Mutations in an antibody Fv directed at a VOC domain-containing protein

The surface that the starting Fv covered on the target, a VOC domain-containing protein, centred on two strands joined by a glycine turn. Around them lay a largely hydrophobic patch, an acidic helix start and a serine- and proline-containing loop. All structures and outcomes here were computed by a model, and none was tested experimentally.

Target sequence: MSTSSKVVAWFEIPSVDFDRAVRFYEAALDVKLNVQEIGGQPIAVFGYEEPATGGAIVHSPSMTPTGDGVLVYLNAQPNVDATLARVEKAGGKTDGPVIKLPQDIGYIAFFTDTEGNRLGLHSRTNG

Starting Fv: VH: QVQLKESGPGILQPSQTLSLTCSFSGFSMNKRTFSISWIRQPSGKGLEWLAHINYKDKKHYNPSLKSRLKISKDTSNNQVFLKITSVDTADTATYYCVQLAEGYWGQGTSVTVSS VL: DIVLTQSPGSLAVSLGQRATISCRASESSPFEFFIFFHWYQQKPGQPPKLLIYRASLRISGIPDRFSGSGSRTDFTLTINPVEADDVATYYCQQSSKDTLTFGAGTKLEIK

Modelled complex:
Amino acid sequence: MSTSSKVVAWFEIPSVDFDRAVRFYEAALDVKLNVQEIGGQPIAVFGYEEPATGGAIVHSPSMTPTGDGVLVYLNAQPNVDATLARVEKAGGKTDGPVIKLPQDIGYIAFFTDTEGNRLGLHSRTNG
Amino acid sequence: QVQLKESGPGILQPSQTLSLTCSFSGFSMNKRTFSISWIRQPSGKGLEWLAHINYKDKKHYNPSLKSRLKISKDTSNNQVFLKITSVDTADTATYYCVQLAEGYWGQGTSVTVSS
Amino acid sequence: DIVLTQSPGSLAVSLGQRATISCRASESSPFEFFIFFHWYQQKPGQPPKLLIYRASLRISGIPDRFSGSGSRTDFTLTINPVEADDVATYYCQQSSKDTLTFGAGTKLEIK
Repeated sequence: MSTSSKVVAWFEIPSVDFDRAVRFYEAALDVKLNVQEIGGQPIAVFGYEEPATGGAIVHSPSMTPTGDGVLVYLNAQPNVDATLARVEKAGGKTDGPVIKLPQDIGYIAFFTDTEGNRLGLHSRTNG
Repeated sequence: QVQLKESGPGILQPSQTLSLTCSFSGFSMNKRTFSISWIRQPSGKGLEWLAHINYKDKKHYNPSLKSRLKISKDTSNNQVFLKITSVDTADTATYYCVQLAEGYWGQGTSVTVSS
Repeated sequence: DIVLTQSPGSLAVSLGQRATISCRASESSPFEFFIFFHWYQQKPGQPPKLLIYRASLRISGIPDRFSGSGSRTDFTLTINPVEADDVATYYCQQSSKDTLTFGAGTKLEIK
């Protein structure tokens, strides 16, 4: 199975408070993260199966959360509005309205997480 | 502010047990980022990792020294301990406690095993 | 256990020149996207200071004349140009799942 056409192979979300970030994303995305410790340093891996793109929440002295960085759109299927509601309940902040895109691309929205990172959301439907 | 401070006996005799204490403040023992390592350095020589302990009391030891090492923690007093049994002159070193996830090192405590 | 072999053991470099320090691991890390390999600087009488995280990422406040490169088993620290303040011993460090190991160190001096 080839994944050579993927643009994104892996993504990382930096955290100031690793435990808070894990709780936030588990609640916001309604998922369980795979938390591991390597050499005394924790990482929290999002569940994925090849060929899907995976990623992690990290805590690192070399990566600081920012709202001005690369914008990653997380999967919010089937409903961006429901994901945004969970984002706010979990302590994140919605950044603007849900936007319907043309040509059946779907719906997008933006939020700031508990760490200060700005991220996007995407779903094909909103209902 | 994160602070780490090592304390120990300074001088001890061969065959005794070396007991070291790391006292710290400015971070929580209940966070998944909590991990304290002990690293030692003989005078003029390189660094040697000894052990670490995490927030759930999971422990890992340097395999070459494992039979002589015990690491533990006291959450009530924000302390981590290291014991090294049956010391000899090869255990003479500066001992550091280190919070690796945050990159913080203590100033070290000197230990001499005199014959 | 991963053994780290640093070379050279000591290095004398003129001010303004380039210093290159190598570290070879006895086996590569099994982690697909995570390189748990770091560089430290230690000046006399001080604890080590983290310079480079994950092989190539400079820590905040570290000048860009310090750079790290490499992957799998072969890693390099480059200092270019060398300044008087760079006199120190440099250590590589690698983490496995359960253990940490350090290289033996490279002492940098100005000739």

Binder residues carry the prefix H: (heavy chain) or L: (light chain), and target residues carry none. Numbering is sequential along each chain and follows no antibody scheme. Each mutant was built on the running best, and its mutations were carried forward only if predicted binding improved.

1. For L:Leu100Met, predicted target affinity was higher than for the starting design. This CDR-L3 residue rested against Gly39 both before and after. Elsewhere, H:Leu100 gained a hydrogen bond to Gln41, L:Phe31 reached Gln36 and L:Glu32 reached Trp10, while H:His52 left Gly39. The unbranched, flexible methionine may have let neighbouring loops settle around the turn. The mutant became the running best.

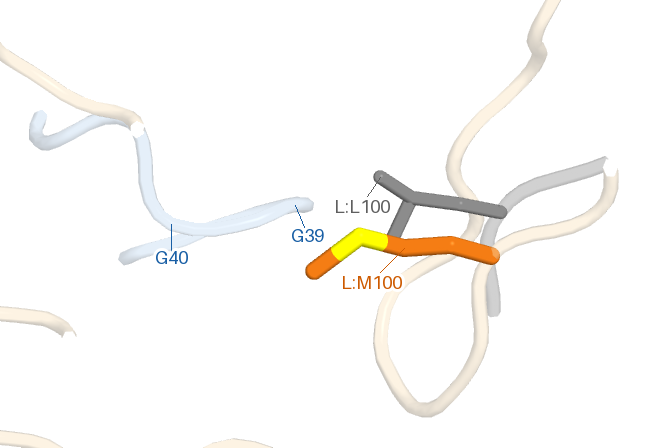
L:Leu100Met beside Gly39 and Gly40, with the old side chain in gray, the new one in orange and target residues in blue. These views use one predicted model apiece and draw its polar contacts as dashes; the description keeps to bonds found in a majority of the models.

2. As a result of L:Phe34Ile, predicted affinity decreased. The CDR-L1 phenylalanine had spanned Trp10, Glu12, Ile43, Ala56 and Val58, whereas isoleucine reached only Ile43. L:Glu32 also lost its contact with Trp10 and its hydrogen bond to Tyr48. Although still hydrophobic, the shorter, branched side chain apparently could not fill the space that the ring had occupied.

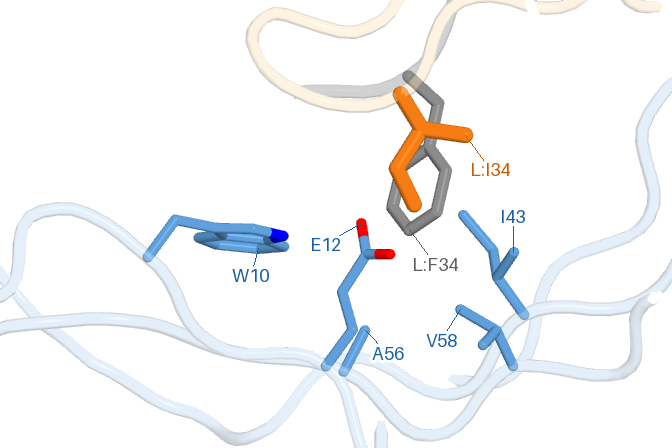
L:Phe34Ile with Trp10, Glu12, Ile43, Ala56 and Val58.

3. Benchmarked against the running best, L:Tyr53Arg ranked lower for predicted binding. This framework tyrosine had hydrogen-bonded to Gln41 and lain against Gln41, Ser60 and Pro61. Arginine kept the bond and the Pro61 contact and added a bond to Ser60, but packed less extensively. Its charge found no acidic partner, so the extra bond may not have repaid the cost of shedding water.

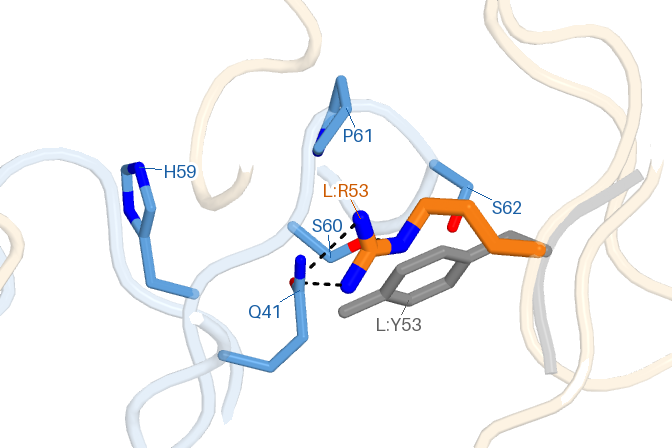
L:Tyr53Arg with Gln41, Ser60, Pro61 and Ser62.

4. With H:Leu100Pro/L:Ser95Asn, the modelled binder appeared to bind the target less tightly. In CDR-H3, proline preserved the backbone hydrogen bond to Gln41 and added contact with Gly40. In CDR-L3, asparagine hydrogen-bonded to the backbone of Gly39, which serine had only grazed. These gains did not explain the decline, and neither mutation could be singled out.

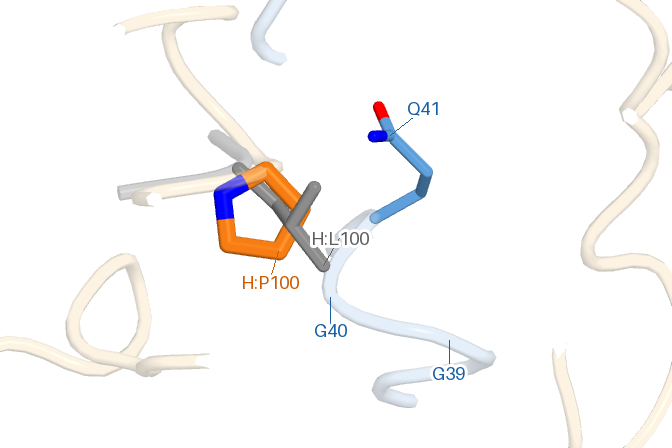
H:Leu100Pro with Gly39, Gly40 and Gln41.

5. The H:Lys31Pro/L:Phe31Tyr mutant was predicted to engage the target less strongly than the running best did. In CDR-H1, proline gave up the lysine's salt bridge to Asp17 and contact with Asp19, and neighbouring H:Arg32 lost its backbone bond to Asp19. In CDR-L1, tyrosine retained Ile38 but no longer met Gln36, Ile43 or Val45. Either set of losses could have outweighed a new hydrogen bond from H:Tyr55 to Asp19.

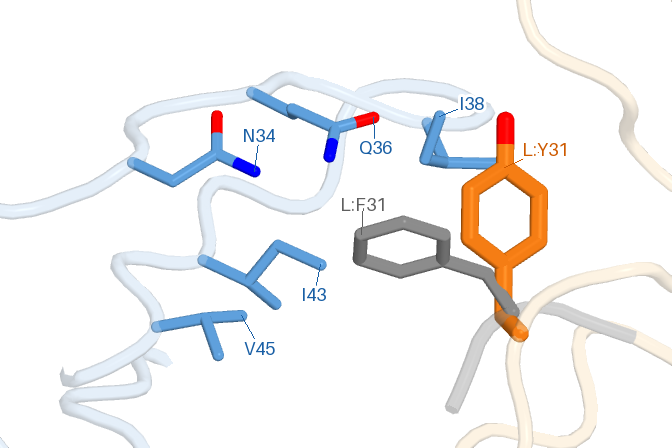
L:Phe31Tyr with Gln36, Ile38, Ile43 and Val45.

6. When binding was computed for H:Arg32Lys/L:Phe33Tyr, the mutant bound more strongly than the running best. The CDR-H1 lysine kept the arginine's salt bridge and backbone bond to Asp19 and its contact with Phe18, and also reached Val35. The CDR-L1 tyrosine stayed on Trp10 but left Ala9. Elsewhere, L:Phe36 gained Gln41, and H:Lys31 no longer sat near the like-charged Arg23. The slimmer lysine may have fitted the helix start better, although its effect was not isolated. Both mutations were carried forward.

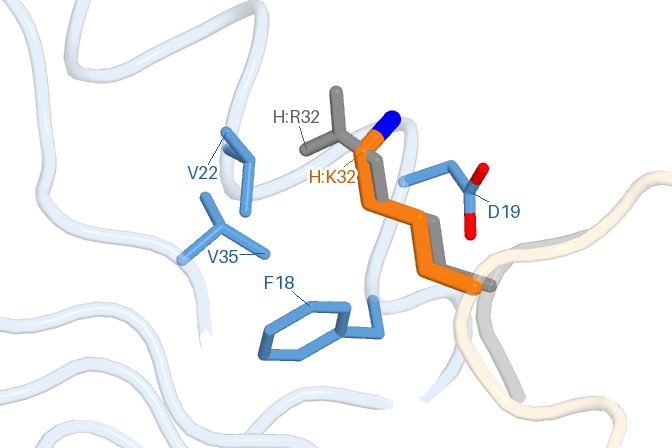
H:Arg32Lys with Phe18, Asp19, Val22 and Val35.

7. For L:Phe34Tyr/L:Met100Tyr, predicted affinity was far lower than for the running best. L:Tyr100 maintained contact with Gly39 and added a hydrogen bond to the Gly40 backbone. L:Tyr34, however, kept only Ile43 of the phenylalanine's partners, and L:Glu32 lost Trp10 and Tyr48. The resemblance to mutant 2 suggested that the patch could not accommodate an added hydroxyl, although the bulk of L:Tyr100 may also have mattered.

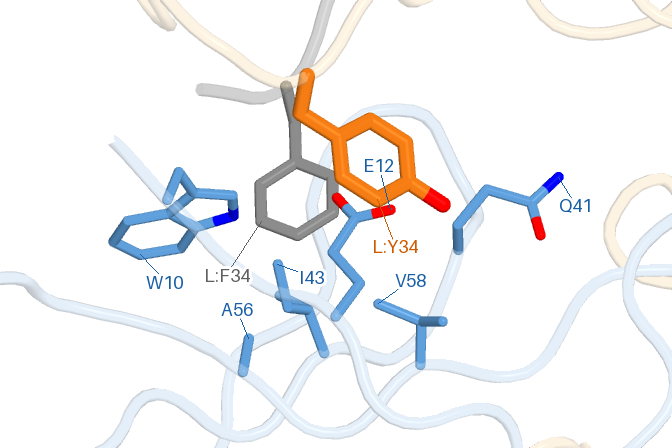
L:Phe34Tyr with Trp10, Glu12, Ile43, Ala56 and Val58.

8. As a result of H:Glu102Leu/L:Tyr53Ser, predicted affinity increased. The CDR-H3 leucine remained against His59 without the glutamate's hydrogen bond. Serine exchanged the tyrosine's contacts with Gln41 and Ser60 for a hydrogen bond to Ser62. H:Ser35 and H:Asn54 gained contact with Glu37, and H:Gln99 bonded to the Gly40 backbone. Removing a charge and a bulky ring may together have let the heavy chain seat more closely. The pair entered the running best.

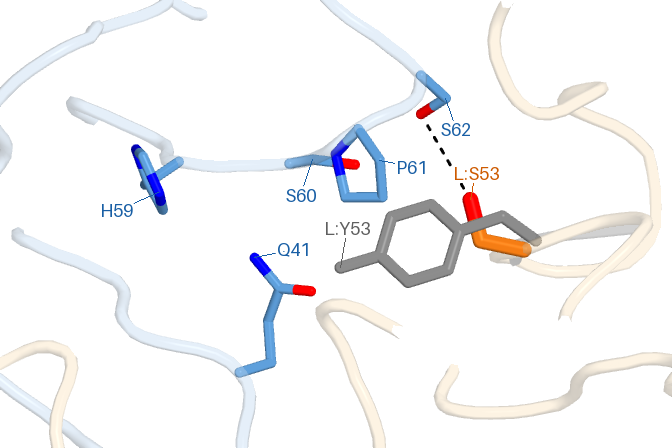
L:Tyr53Ser with Gln41, His59, Ser60, Pro61 and Ser62.

9. Set against the running best, H:Lys31Ser/L:Phe34Ile ranked lower for predicted binding. Serine replaced the Asp17 salt bridge with a hydrogen bond to Asp19, and H:Lys32 lost its own salt bridge. Isoleucine touched Glu12 and Ile43 but fell short of Ala56 and Val58. Since L:Phe34Ile had already been unfavourable alone, it plausibly contributed here.

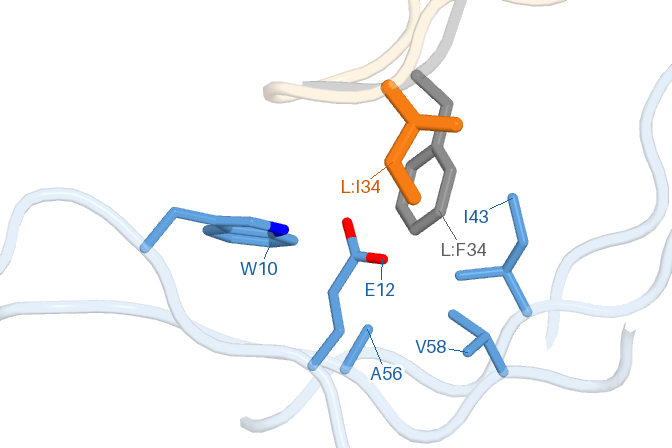
L:Phe34Ile with Trp10, Glu12, Ile43, Ala56 and Val58.

10. With H:Lys31Ser/H:Thr33Ser, the modelled binder appeared to bind about as tightly as the running best, which was retained. H:Ser31 again bonded to Asp19, and the salt bridges to Asp17 and Asp19 disappeared. H:Ser33, lacking threonine's methyl group, kept Phe18 and Pro42 but lost His59. The salt bridges thus seemed replaceable, which pointed to L:Phe34Ile as the main liability in mutant 9.

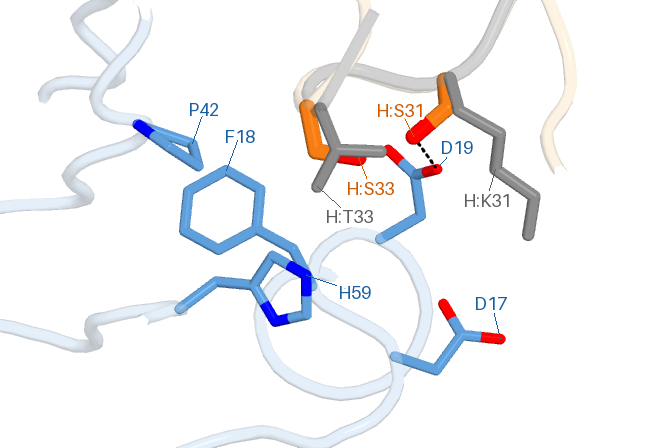
H:Thr33Ser and H:Lys31Ser with Asp17, Phe18, Asp19, Pro42 and His59.

11. The L:Tyr33Trp/L:Lys97Arg mutant was predicted to engage the target about as strongly as the running best did, and was not kept. Tryptophan added Ala9 to the existing Trp10 contact, and the CDR-L3 arginine lay against Ile38, which lysine had only brushed. These gains may have been offset as H:Gln99 lost its bond to Gly40 and L:Glu32 left Trp10.

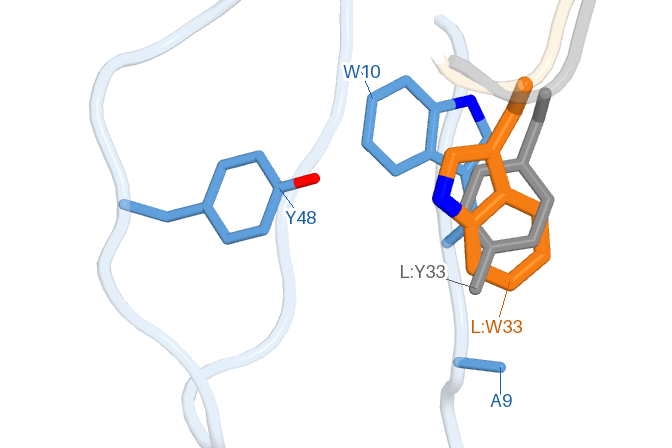
L:Tyr33Trp with Ala9, Trp10 and Tyr48.

12. When binding was computed for H:Lys31Gly/H:Lys32Phe, the mutant bound far less strongly than the running best. Glycine scarcely reached Asp19. Phenylalanine kept the lysine's packing and backbone bond and added Val22, but both salt bridges were gone. H:Thr33 also left Pro42, and H:Ser35 and H:His52 lost packing against Glu37. Because mutant 10 had tolerated losing the bridges, displacement of CDR-H1 by the ring or the flexible glycine seemed a likelier cause.

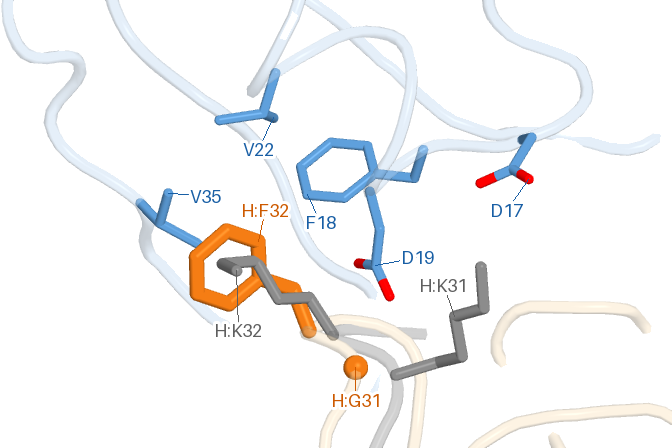
H:Lys32Phe and H:Lys31Gly with Asp17, Phe18, Asp19, Val22 and Val35.

13. For H:Lys32Phe/L:Phe34Leu, predicted affinity was far lower than for the running best. This time H:Phe32 made no lasting contact with the target, and H:Thr33 shifted from Pro42 and His59 to Asp19. L:Leu34 touched Trp10 and Ile43 but missed Glu12, Ala56 and Val58. Both chains appeared to have lost an anchor, and their shares of the decline could not be separated.

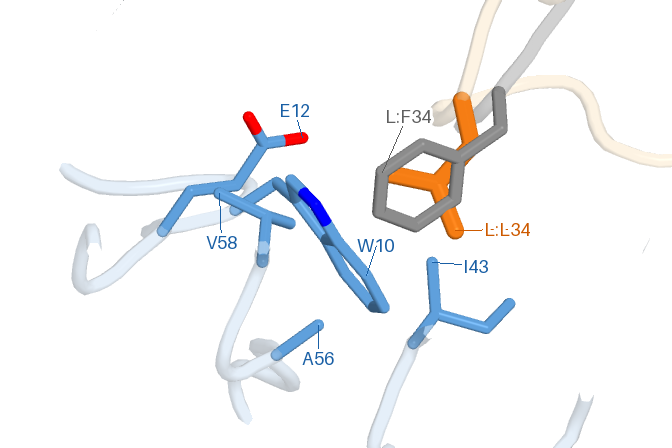
L:Phe34Leu with Trp10, Glu12, Ile43, Ala56 and Val58.

14. As a result of H:Leu100Ser/L:Phe36Val, predicted affinity decreased sharply. Like the leucine, serine only skimmed the glycine turn. The CDR-L1 phenylalanine had covered Ile38, Gln41 and Ile43, whereas valine reached only Ile38. The heavy chain also lost packing against Glu37 and Pro42. Removing the ring probably left a gap, although the leucine may have supported the shape of CDR-H3.

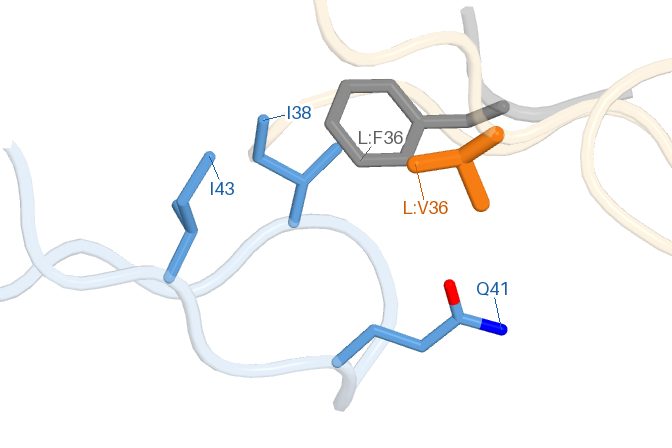
L:Phe36Val with Ile38, Gln41 and Ile43.

15. Benchmarked against the running best, H:Ser35Gln/H:Leu100Tyr ranked far lower for predicted binding. In CDR-H1, glutamine contacted Gly40 where serine had contacted Glu37. Tyrosine pressed against Gly39 and Gln41, making fuller contact than leucine had. Although L:Ser96 gained a backbone bond to Gly39, the hydrogen bonds from H:His52 to Glu37 and from H:Gln99 to Gly40 were lost. The larger side chains may have pushed the turn out of position.

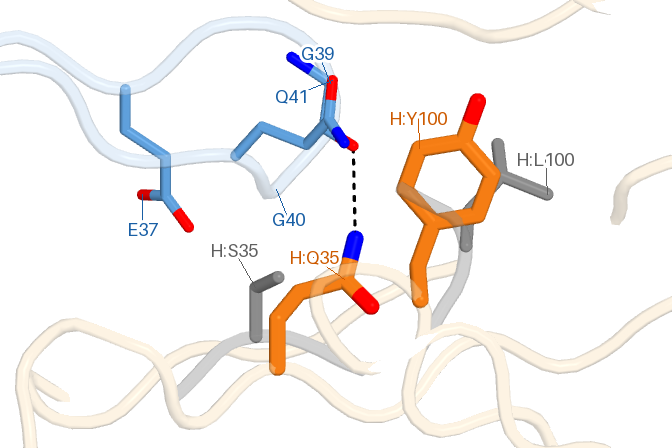
H:Ser35Gln and H:Leu100Tyr with Glu37, Gly39, Gly40 and Gln41.

16. With L:Tyr33Phe/L:Ser60Phe, the modelled binder appeared to bind about as tightly as the running best, which was retained. Restoring L:Phe33 recovered Ala9 alongside Trp10. In CDR-L2, L:Phe60 made the same backbone-to-backbone hydrogen bond with Pro61 as serine had. That bond does not involve the side chain, which may explain why so large a substitution was tolerated.

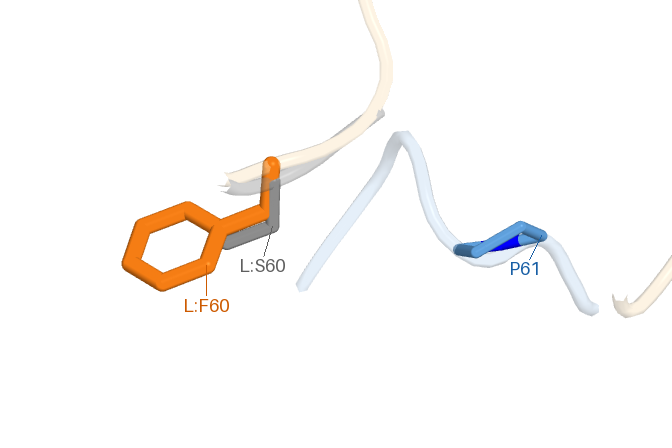
L:Ser60Phe beside Pro61.

17. The L:Ser53His/L:Leu57Ser mutant was predicted to engage the target far less strongly than the running best did. Histidine kept the bond to Ser62, added one to Ser60 and lay against Gln41, Ser60 and Pro61. In CDR-L2, both leucine and serine only grazed Ser62. Elsewhere, contacts with Gln36, Glu37 and Gly40 were lost, and L:Glu32 approached the like-charged Glu50. Renewed bulk at L:53 may have shifted the Fv, although an indirect effect of losing the leucine could not be excluded.

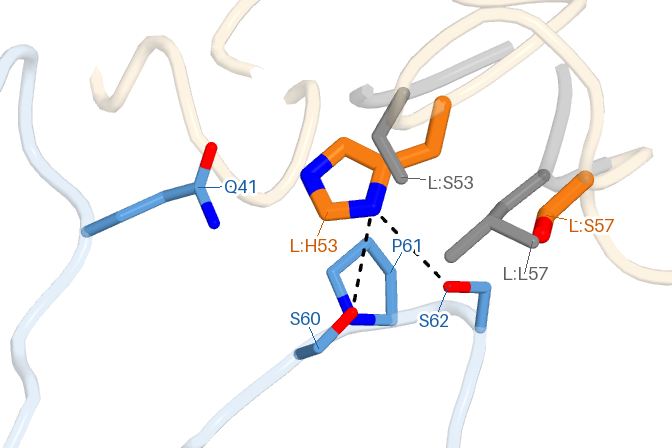
L:Ser53His and L:Leu57Ser with Gln41, Ser60, Pro61 and Ser62.

The best design overall was mutant 8, which carried H:Arg32Lys/H:Glu102Leu/L:Phe33Tyr/L:Tyr53Ser/L:Leu100Met. It was predicted to bind far more strongly than the starting Fv, and its interface was modelled with confidence.

Final Fv: VH: QVQLKESGPGILQPSQTLSLTCSFSGFSMNKKTFSISWIRQPSGKGLEWLAHINYKDKKHYNPSLKSRLKISKDTSNNQVFLKITSVDTADTATYYCVQLALGYWGQGTSVTVSS VL: DIVLTQSPGSLAVSLGQRATISCRASESSPFEYFIFFHWYQQKPGQPPKLLISRASLRISGIPDRFSGSGSRTDFTLTINPVEADDVATYYCQQSSKDTMTFGAGTKLEIK

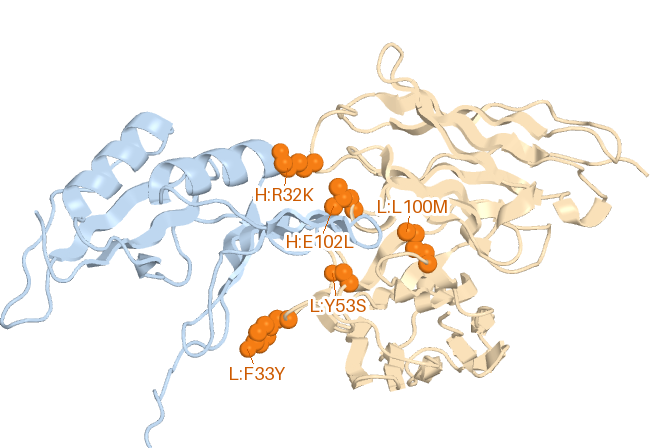
The whole final complex, with the target in pale blue, the binder in pale orange and side chains that differ from the start as orange spheres.

Against this target, the predictions favoured phenylalanines in CDR-L1 over the hydrophobic strand surface. The clearest case was L:Phe34, against Ile43, Ala56 and Val58, where every mutant bearing isoleucine, leucine or tyrosine fared worse. L:Phe31 and L:Phe36, beside Ile38 and Ile43, also appeared worth preserving, although each was changed only as part of a pair. L:33, on Trp10, accepted phenylalanine, tyrosine or tryptophan.

At the helix start, the predictions favoured lysine at H:32, reaching Phe18, Asp19 and Val35, and tolerated serine at H:31 and H:33. Around the glycine turn, they favoured flexible methionine at L:100, small H:Ser35, and intact hydrogen bonds from H:His52 and H:Asn54 to Glu37 and from H:Gln99 to Gly40. Near His59 and Ser62, they favoured the combination of hydrophobic H:Leu102 and small, polar L:Ser53.

The predictions disfavoured arginine at L:53 and, on the evidence of paired mutations, histidine at L:53, phenylalanine at H:32, proline or glycine at H:31, and replacement of H:Leu100. Extra contacts at a mutated site were a poor guide to predicted binding, particularly when they came at the expense of the CDR-L1 packing or the hold on Glu37 and the turn.